Side-chain swaps in a minibinder against a DUF4189 protein

The target was a DUF4189 domain-containing protein from Hyphomicrobium sp., and the sequence used may represent a single domain of it.

Target sequence: MGHAQSLLPAKEAGARYGQALGAIEICIGSKLTAKAEELKSTYSDSNAETFTTEAAKVFQAWAAVKNCNRAKDPNQCKIIMDKSCTAAFAEIGPTGTAYPGLLEPPQNERDPASQSP

The site was a mostly helical surface, where small and nonpolar side chains lay among charged ones. The binder, a 64-residue minibinder, met it with two helices.

Starting binder sequence: NLSEEEIQEIIEKILFILWKIIQKRVANGEVSEEEGDVLFMRSFISAVKDFMDEVEEERKKKKQ

Predicted complex (target, then binder):
Amino acid sequence: MGHAQSLLPAKEAGARYGQALGAIEICIGSKLTAKAEELKSTYSDSNAETFTTEAAKVFQAWAAVKNCNRAKDPNQCKIIMDKSCTAAFAEIGPTGTAYPGLLEPPQNERDPASQSP
Amino acid sequence: NLSEEEIQEIIEKILFILWKIIQKRVANGEVSEEEGDVLFMRSFISAVKDFMDEVEEERKKKKQ
Repeated sequence: MGHAQSLLPAKEAGARYGQALGAIEICIGSKLTAKAEELKSTYSDSNAETFTTEAAKVFQAWAAVKNCNRAKDPNQCKIIMDKSCTAAFAEIGPTGTAYPGLLEPPQNERDPASQSP
Repeated sequence: NLSEEEIQEIIEKILFILWKIIQKRVANGEVSEEEGDVLFMRSFISAVKDFMDEVEEERKKKKQ
């Protein structure tokens, strides 16, 4: 099958872009890719407005995850943040199932054999 | 009529409520841990979008 899916509806693409913007705020060392920036520039006119509106709403939800840590249960917030980051990479990371290649992982100091001190 | 601070507080409450709901489904075996993580984020984002749509609608009614 060809890659006709590379042109998502503006709302879905906006949601994925907002997810990427949110993820780089939580996933330390991750970065947007050139593919993410190209995705943003794909949409014009009313589709650009739909894209931007959806991206902002999704980003706002991610901002709430980032700012969770002052609440009743700061350990729970850290778990939520970590799992949110994992979920983002599962969907939009290099092998993401929804739209691969929007997030670049941190330079790898985290191989499985090497542990943090 | 809600302030930005009140909006953020409500979103934070939605976050914890949905987290607990999804974690119960994971614990009950209805979804895997990995599926639960994605379901949580999708459900949370959807709830925030719905809430923000209601906030916007309320503001329009007060202006008109």

All structures and binding outcomes described here were computed, and none was measured.

In the starting model, binder helix 1 laid L15, F16 and W19 against the target stretch from C68 to K83. On helix 2, M41, F44, I45 and V48 covered a nonpolar patch that included target V58, A61, W62 and V65. Binder D37, R42, K49 and D53 formed salt bridges with target K83, E91, E54 and K57, respectively. Each design was made by swapping binder residues in the running best, which at first was this starting sequence.

1. With V38A and F44W, both on helix 2, the binder's predicted hold on the target loosened. V38 had rested against target A87 and E91, which alanine no longer reached. W44 kept the phenylalanine's partners, target A61, A64 and V65, but nearby packing suffered, with binder F16 leaving target I80 and binder I45 leaving target V58. Either the missing valine or the bulkier ring could have been responsible, and neither swap was kept.

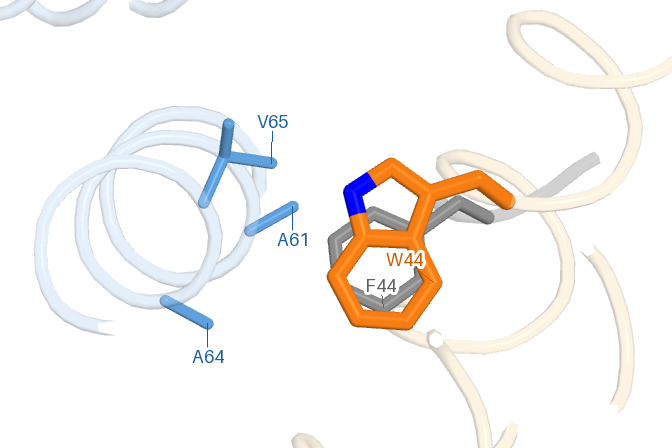
F44W beside target A61, A64 and V65, with the old side chain in gray, the new one in orange and target residues in blue. These views use one predicted model apiece and draw its polar contacts as dashes; the text counts only contacts that most of the models share.

2. Introducing L15F on helix 1 and M52L on helix 2 brought a decline in predicted binding. L15 had touched target C68, and phenylalanine reached V65 and I80 as well. L52 kept methionine's contact with target Q60 and added K57. Binder M41 lost target V65, but the contacts did not clearly explain the decline. Touching more of the target was no guarantee of a better fit, and the pair was dropped.

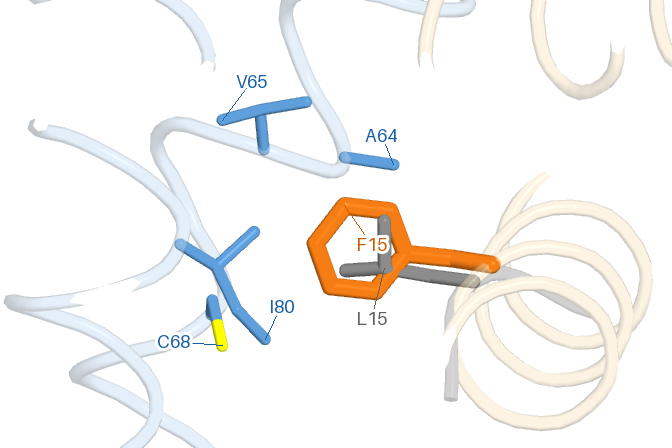
L15F with target A64, V65, C68 and I80.

3. When L15A and D53E were tried, binding dropped sharply, per the model. L15 had lain against target C68, and D53 had paired with target K57. The new binder could not be placed reliably, leaving no contacts to compare. Alanine removes most of leucine's nonpolar surface, while glutamate keeps the charge but moves it outward, so either might have disturbed the fit. Both were discarded.

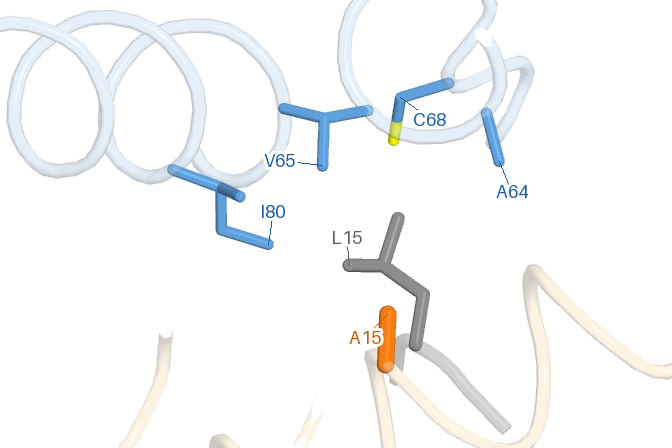
L15A with target A64, V65, C68 and I80.

4. The binder bearing K49Y on helix 2 was predicted to engage the target far less tightly than the running best. K49 had lain along target E54 and K57, forming a salt bridge with E54. With tyrosine, no dependable arrangement of the complex emerged. The swap, which was not kept, both removed a charge and put a rigid ring in a polar spot, and this design alone could not separate those effects.

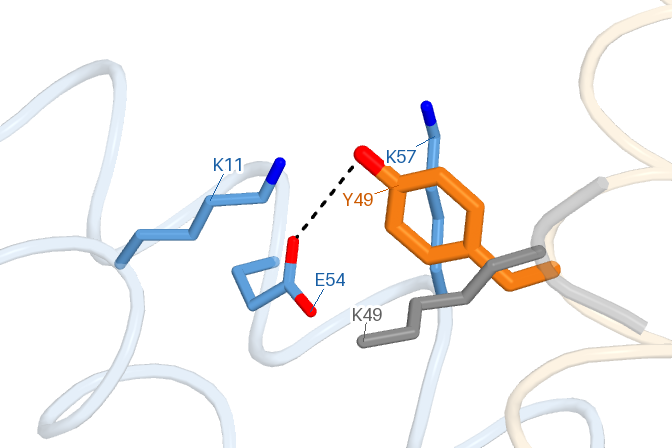
K49Y with target K11, E54 and K57.

5. The binder was modified through F44K, and its computed affinity fell steeply. F44 had covered target A61, A64 and V65, whose small nonpolar side chains suit a flat ring. The lysine variant had no trustworthy bound structure, plausibly because burying a charge there would strip it of water without offering a partner. Phenylalanine stayed.

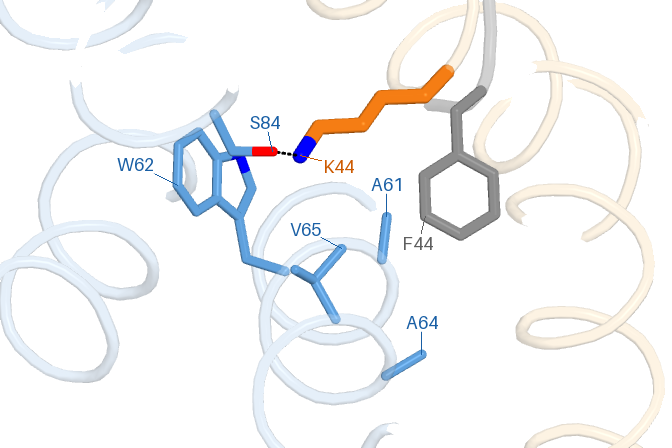
F44K with target A61, W62, A64, V65 and S84.

6. With L15Y and K49L, the modelled hold on the target loosened greatly. The original residues had supplied packing on target C68 and the salt bridge to target E54, but the variant's placement was too uncertain to show what replaced them. Tyrosine may have been too large or polar for position 15, or leucine ill suited to the charged surroundings of position 49. Neither was carried forward.

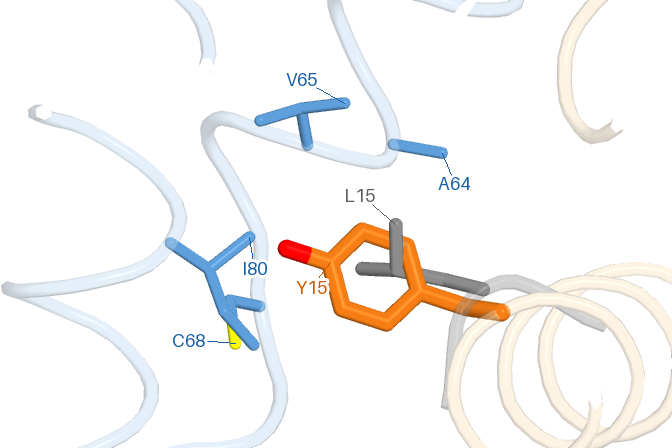
L15Y with target A64, V65, C68 and I80.

7. Introducing Q8M on helix 1 gave no real shift in predicted binding. Glutamine had only grazed target R70, whereas methionine settled against target Q60 and A64. Other contacts came and went: binder I11 gained target A64, for example, while binder L15 lost target C68. Gains and losses may have cancelled, and the running best kept Q8.

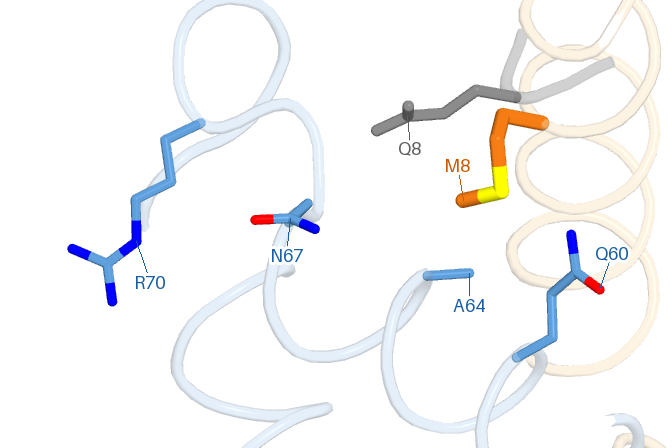
Q8M with target Q60, A64, N67 and R70.

8. When E33R and K49E were tried on helix 2, binding held about steady, per the model. E33 had brushed target K83, and arginine found no lasting partner. At position 49, the salt bridge gave way to a glutamate near the like-charged target E54, although it packed against that residue and target V58. The expected repulsion carried no evident net cost, but the pair was not adopted.

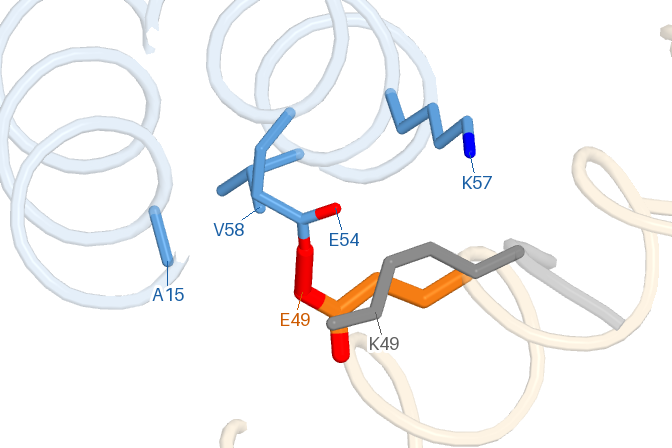
K49E with target A15, E54, K57 and V58.

9. The binder bearing K49E alone was predicted to engage the target about as tightly as the running best. Glutamate again gave up the bridge to target E54 and leaned on target V58, so it had not needed E33R to compensate. This suggested that K49Y had suffered from tyrosine's shape or character more than from the lost bridge, since lysine and glutamate are both flexible and readily hydrated. K49 remained.

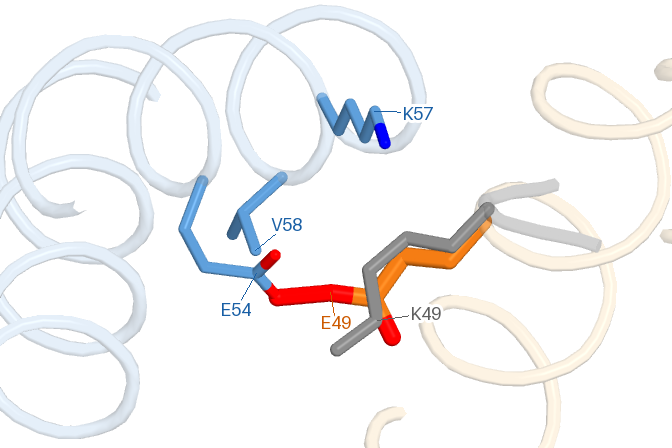
K49E with target E54, K57 and V58.

10. The binder was altered through M41K and I45A on helix 2, and its predicted affinity fell a long way. M41 had nestled against target W62, V65 and S84, and I45 against V58 and W62. No reliable complex was obtained afterward. Adding a charge to this largely nonpolar patch and shrinking its cover were both plausible causes, and both swaps were set aside.

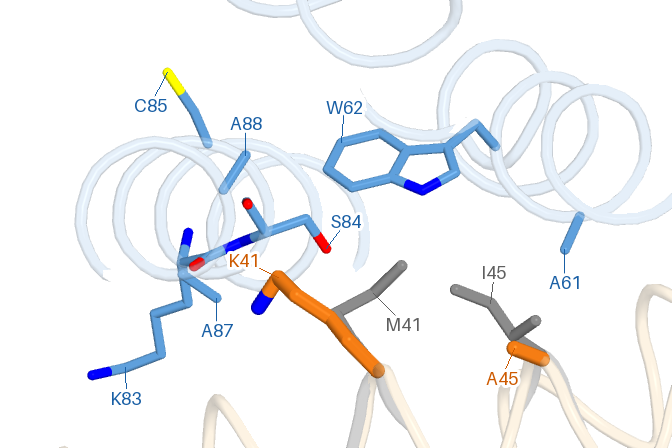
M41K and I45A laid onto the earlier design's pose, with target residues including A61, W62, S84 and A87.

11. With D37W and V38Q on helix 2, the computed hold on the target was essentially unchanged. Tryptophan lost the aspartate's salt bridge but still lay against target K83. Q38 only skimmed target A87 and A90, where valine had packed on A87 and E91. An aromatic ring along the lysine may have made up for the lost charge pair, though the swaps were not separated. The running best stood.

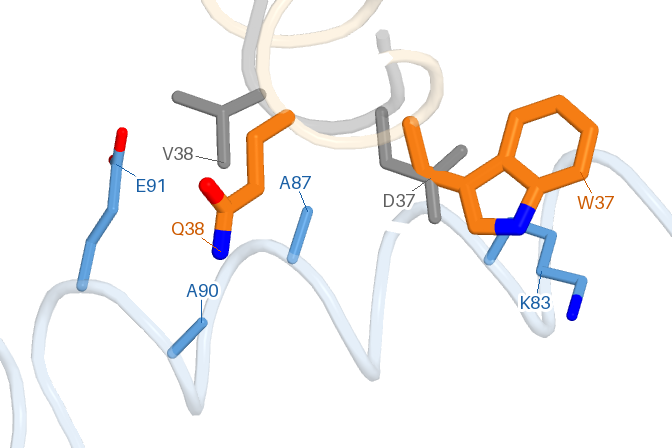
D37W and V38Q with target K83, A87, A90 and E91.

12. Introducing W19F on helix 1 produced a large improvement in predicted binding. Phenylalanine touched the same target residues as tryptophan had, Q76, I79, I80 and K83, so the contacts alone did not explain the gain. The smaller ring, which lacks tryptophan's polar NH, may have sat more comfortably against the isoleucines. This design became the running best.

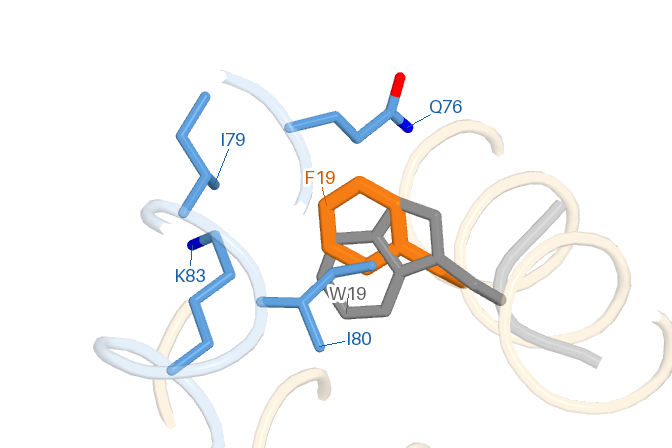
W19F with target Q76, I79, I80 and K83.

13. When M41L and M52A were tried on the F19 design, binding dropped heavily, per the model. M41 had contacted target W62, V65, S84 and A87, and M52 had contacted Q60. Neither replacement stayed in touch with the target, and the binder shifted. Branched leucine and short alanine may have lacked methionine's flexible reach, though their shares of the loss were unknown. Both methionines were retained.

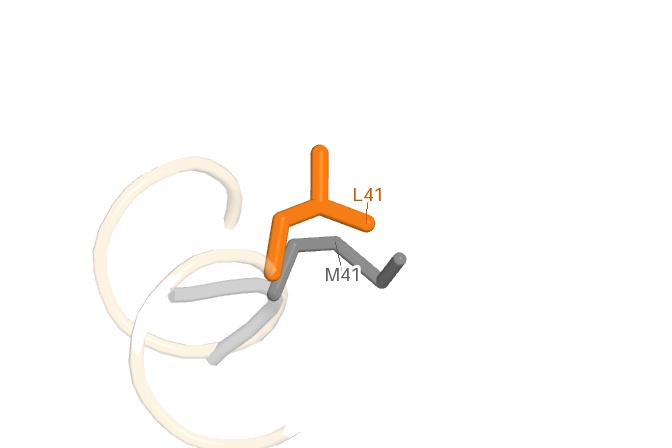
M41L, with the old binder laid onto the new pose.

14. The binder bearing D37A and K62A was predicted to engage the target less tightly than the running best. A37 lost both the packing and the salt bridge with target K83, and the binder sat differently. Binder position 62, near the end of helix 2, had no consistent target contact before or after, which made D37A the likelier cause. The pair was not kept.

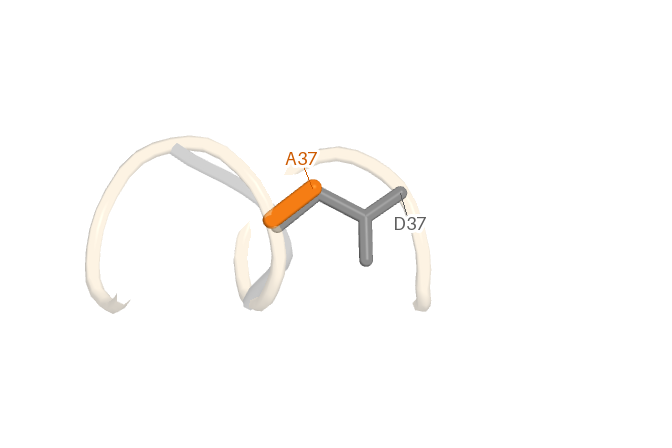
D37A, with the old binder laid onto the new pose.

15. The binder was changed through E12I on helix 1, and its modelled affinity held roughly steady. Glutamate had scarcely reached target A71, while isoleucine packed against target A64 and C68. Binder F16 lost target C77, however, and binder M41 lost target V65, perhaps offsetting the added nonpolar contact. The running best was unchanged.

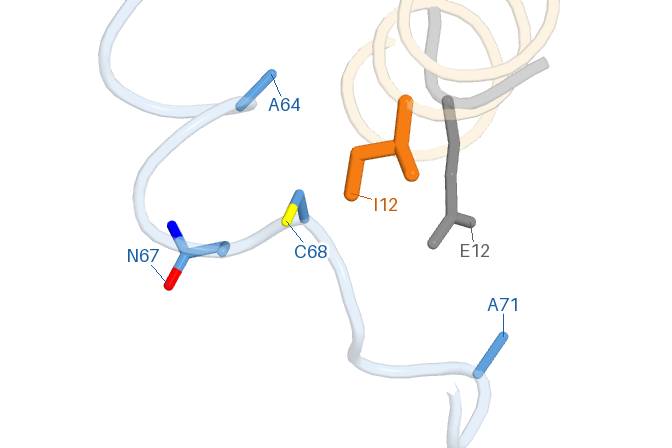
E12I with target A64, N67, C68 and A71.

16. With D37A alone, the predicted hold on the target loosened drastically. Contact with target K83 again vanished and the binder took a different position, so this swap was harmful by itself. Since tryptophan had been tolerated in design 11, albeit alongside W19 and V38Q, the need may have been to engage K83 by either charge or packing. The contacts did not reveal why the loss was milder with K62A. D37 stayed.

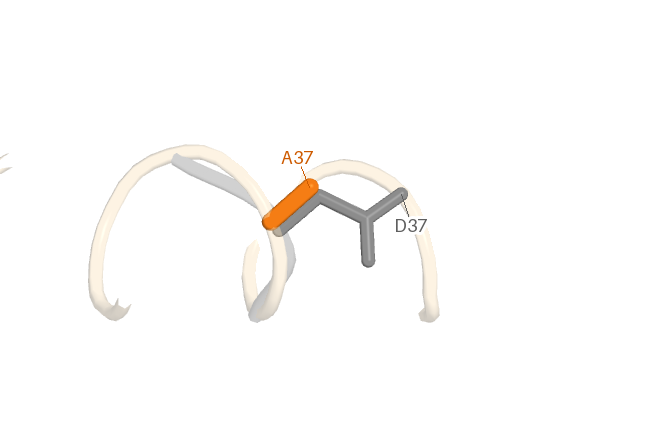
D37A as a single swap, with the old binder superimposed on the new pose.

17. Introducing I11A and E12I on helix 1 gave an improvement in predicted binding. Position 11 only grazed target A64 before and after. I12 replaced glutamate's faint contact with target A71 by packing against A64, N67, C68 and R70. Binder Q8 also gained hydrogen bonds to the backbone of target Q60 and A64, and touched A63. Because E12I alone had been neutral, the gain depended on I11A, by itself or in partnership; the smaller residue may have let helix 1 settle closer. Both swaps were kept.

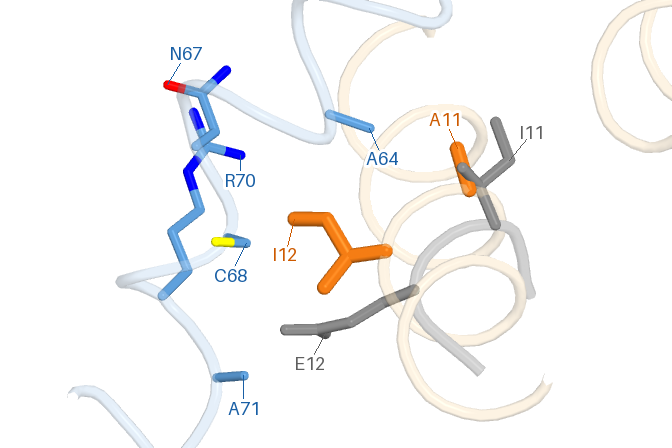
E12I and I11A with target A64, N67, C68, R70 and A71.

Design 17 was the best overall. It carried I11A, E12I and W19F, had a confidently modelled interface, and was predicted to bind far better than the start.

Final binder sequence: NLSEEEIQEIAIKILFILFKIIQKRVANGEVSEEEGDVLFMRSFISAVKDFMDEVEEERKKKKQ

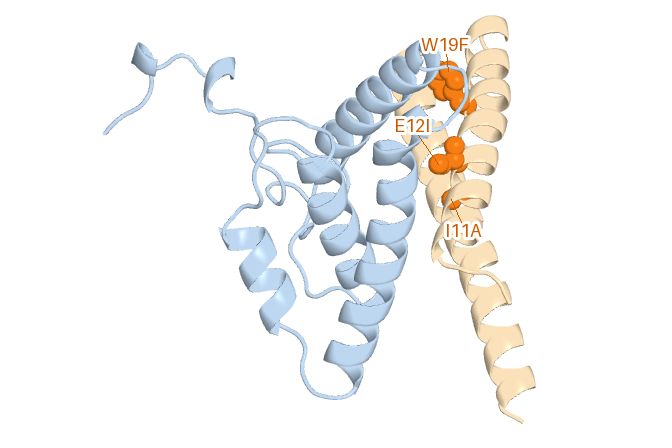
The whole final complex, with the target in pale blue, the binder in pale orange and side chains that differ from the start as orange spheres.

On binder helix 1, the predictions favored nonpolar side chains of well-matched size: phenylalanine over tryptophan at 19, against target I79 and I80, and isoleucine at 12, against target A64 and C68, when paired with alanine at 11. Binder L15 and F16 completed this surface, and Q8 added hydrogen bonds to the target backbone. On helix 2, they favored keeping flexible M41, aromatic F44 and aliphatic I45 over the target patch from V58 to V65, with M52 beside target Q60.

Among the binder's polar positions, the predictions favored a residue at 37 able to engage target K83, as aspartate did, while position 49 accepted a flexible side chain of either charge. The clearest swaps to avoid were F44K, K49Y and D37A. Every design that replaced L15, M41, I45 or M52 was also predicted to bind less well, although each of those swaps came with a second one.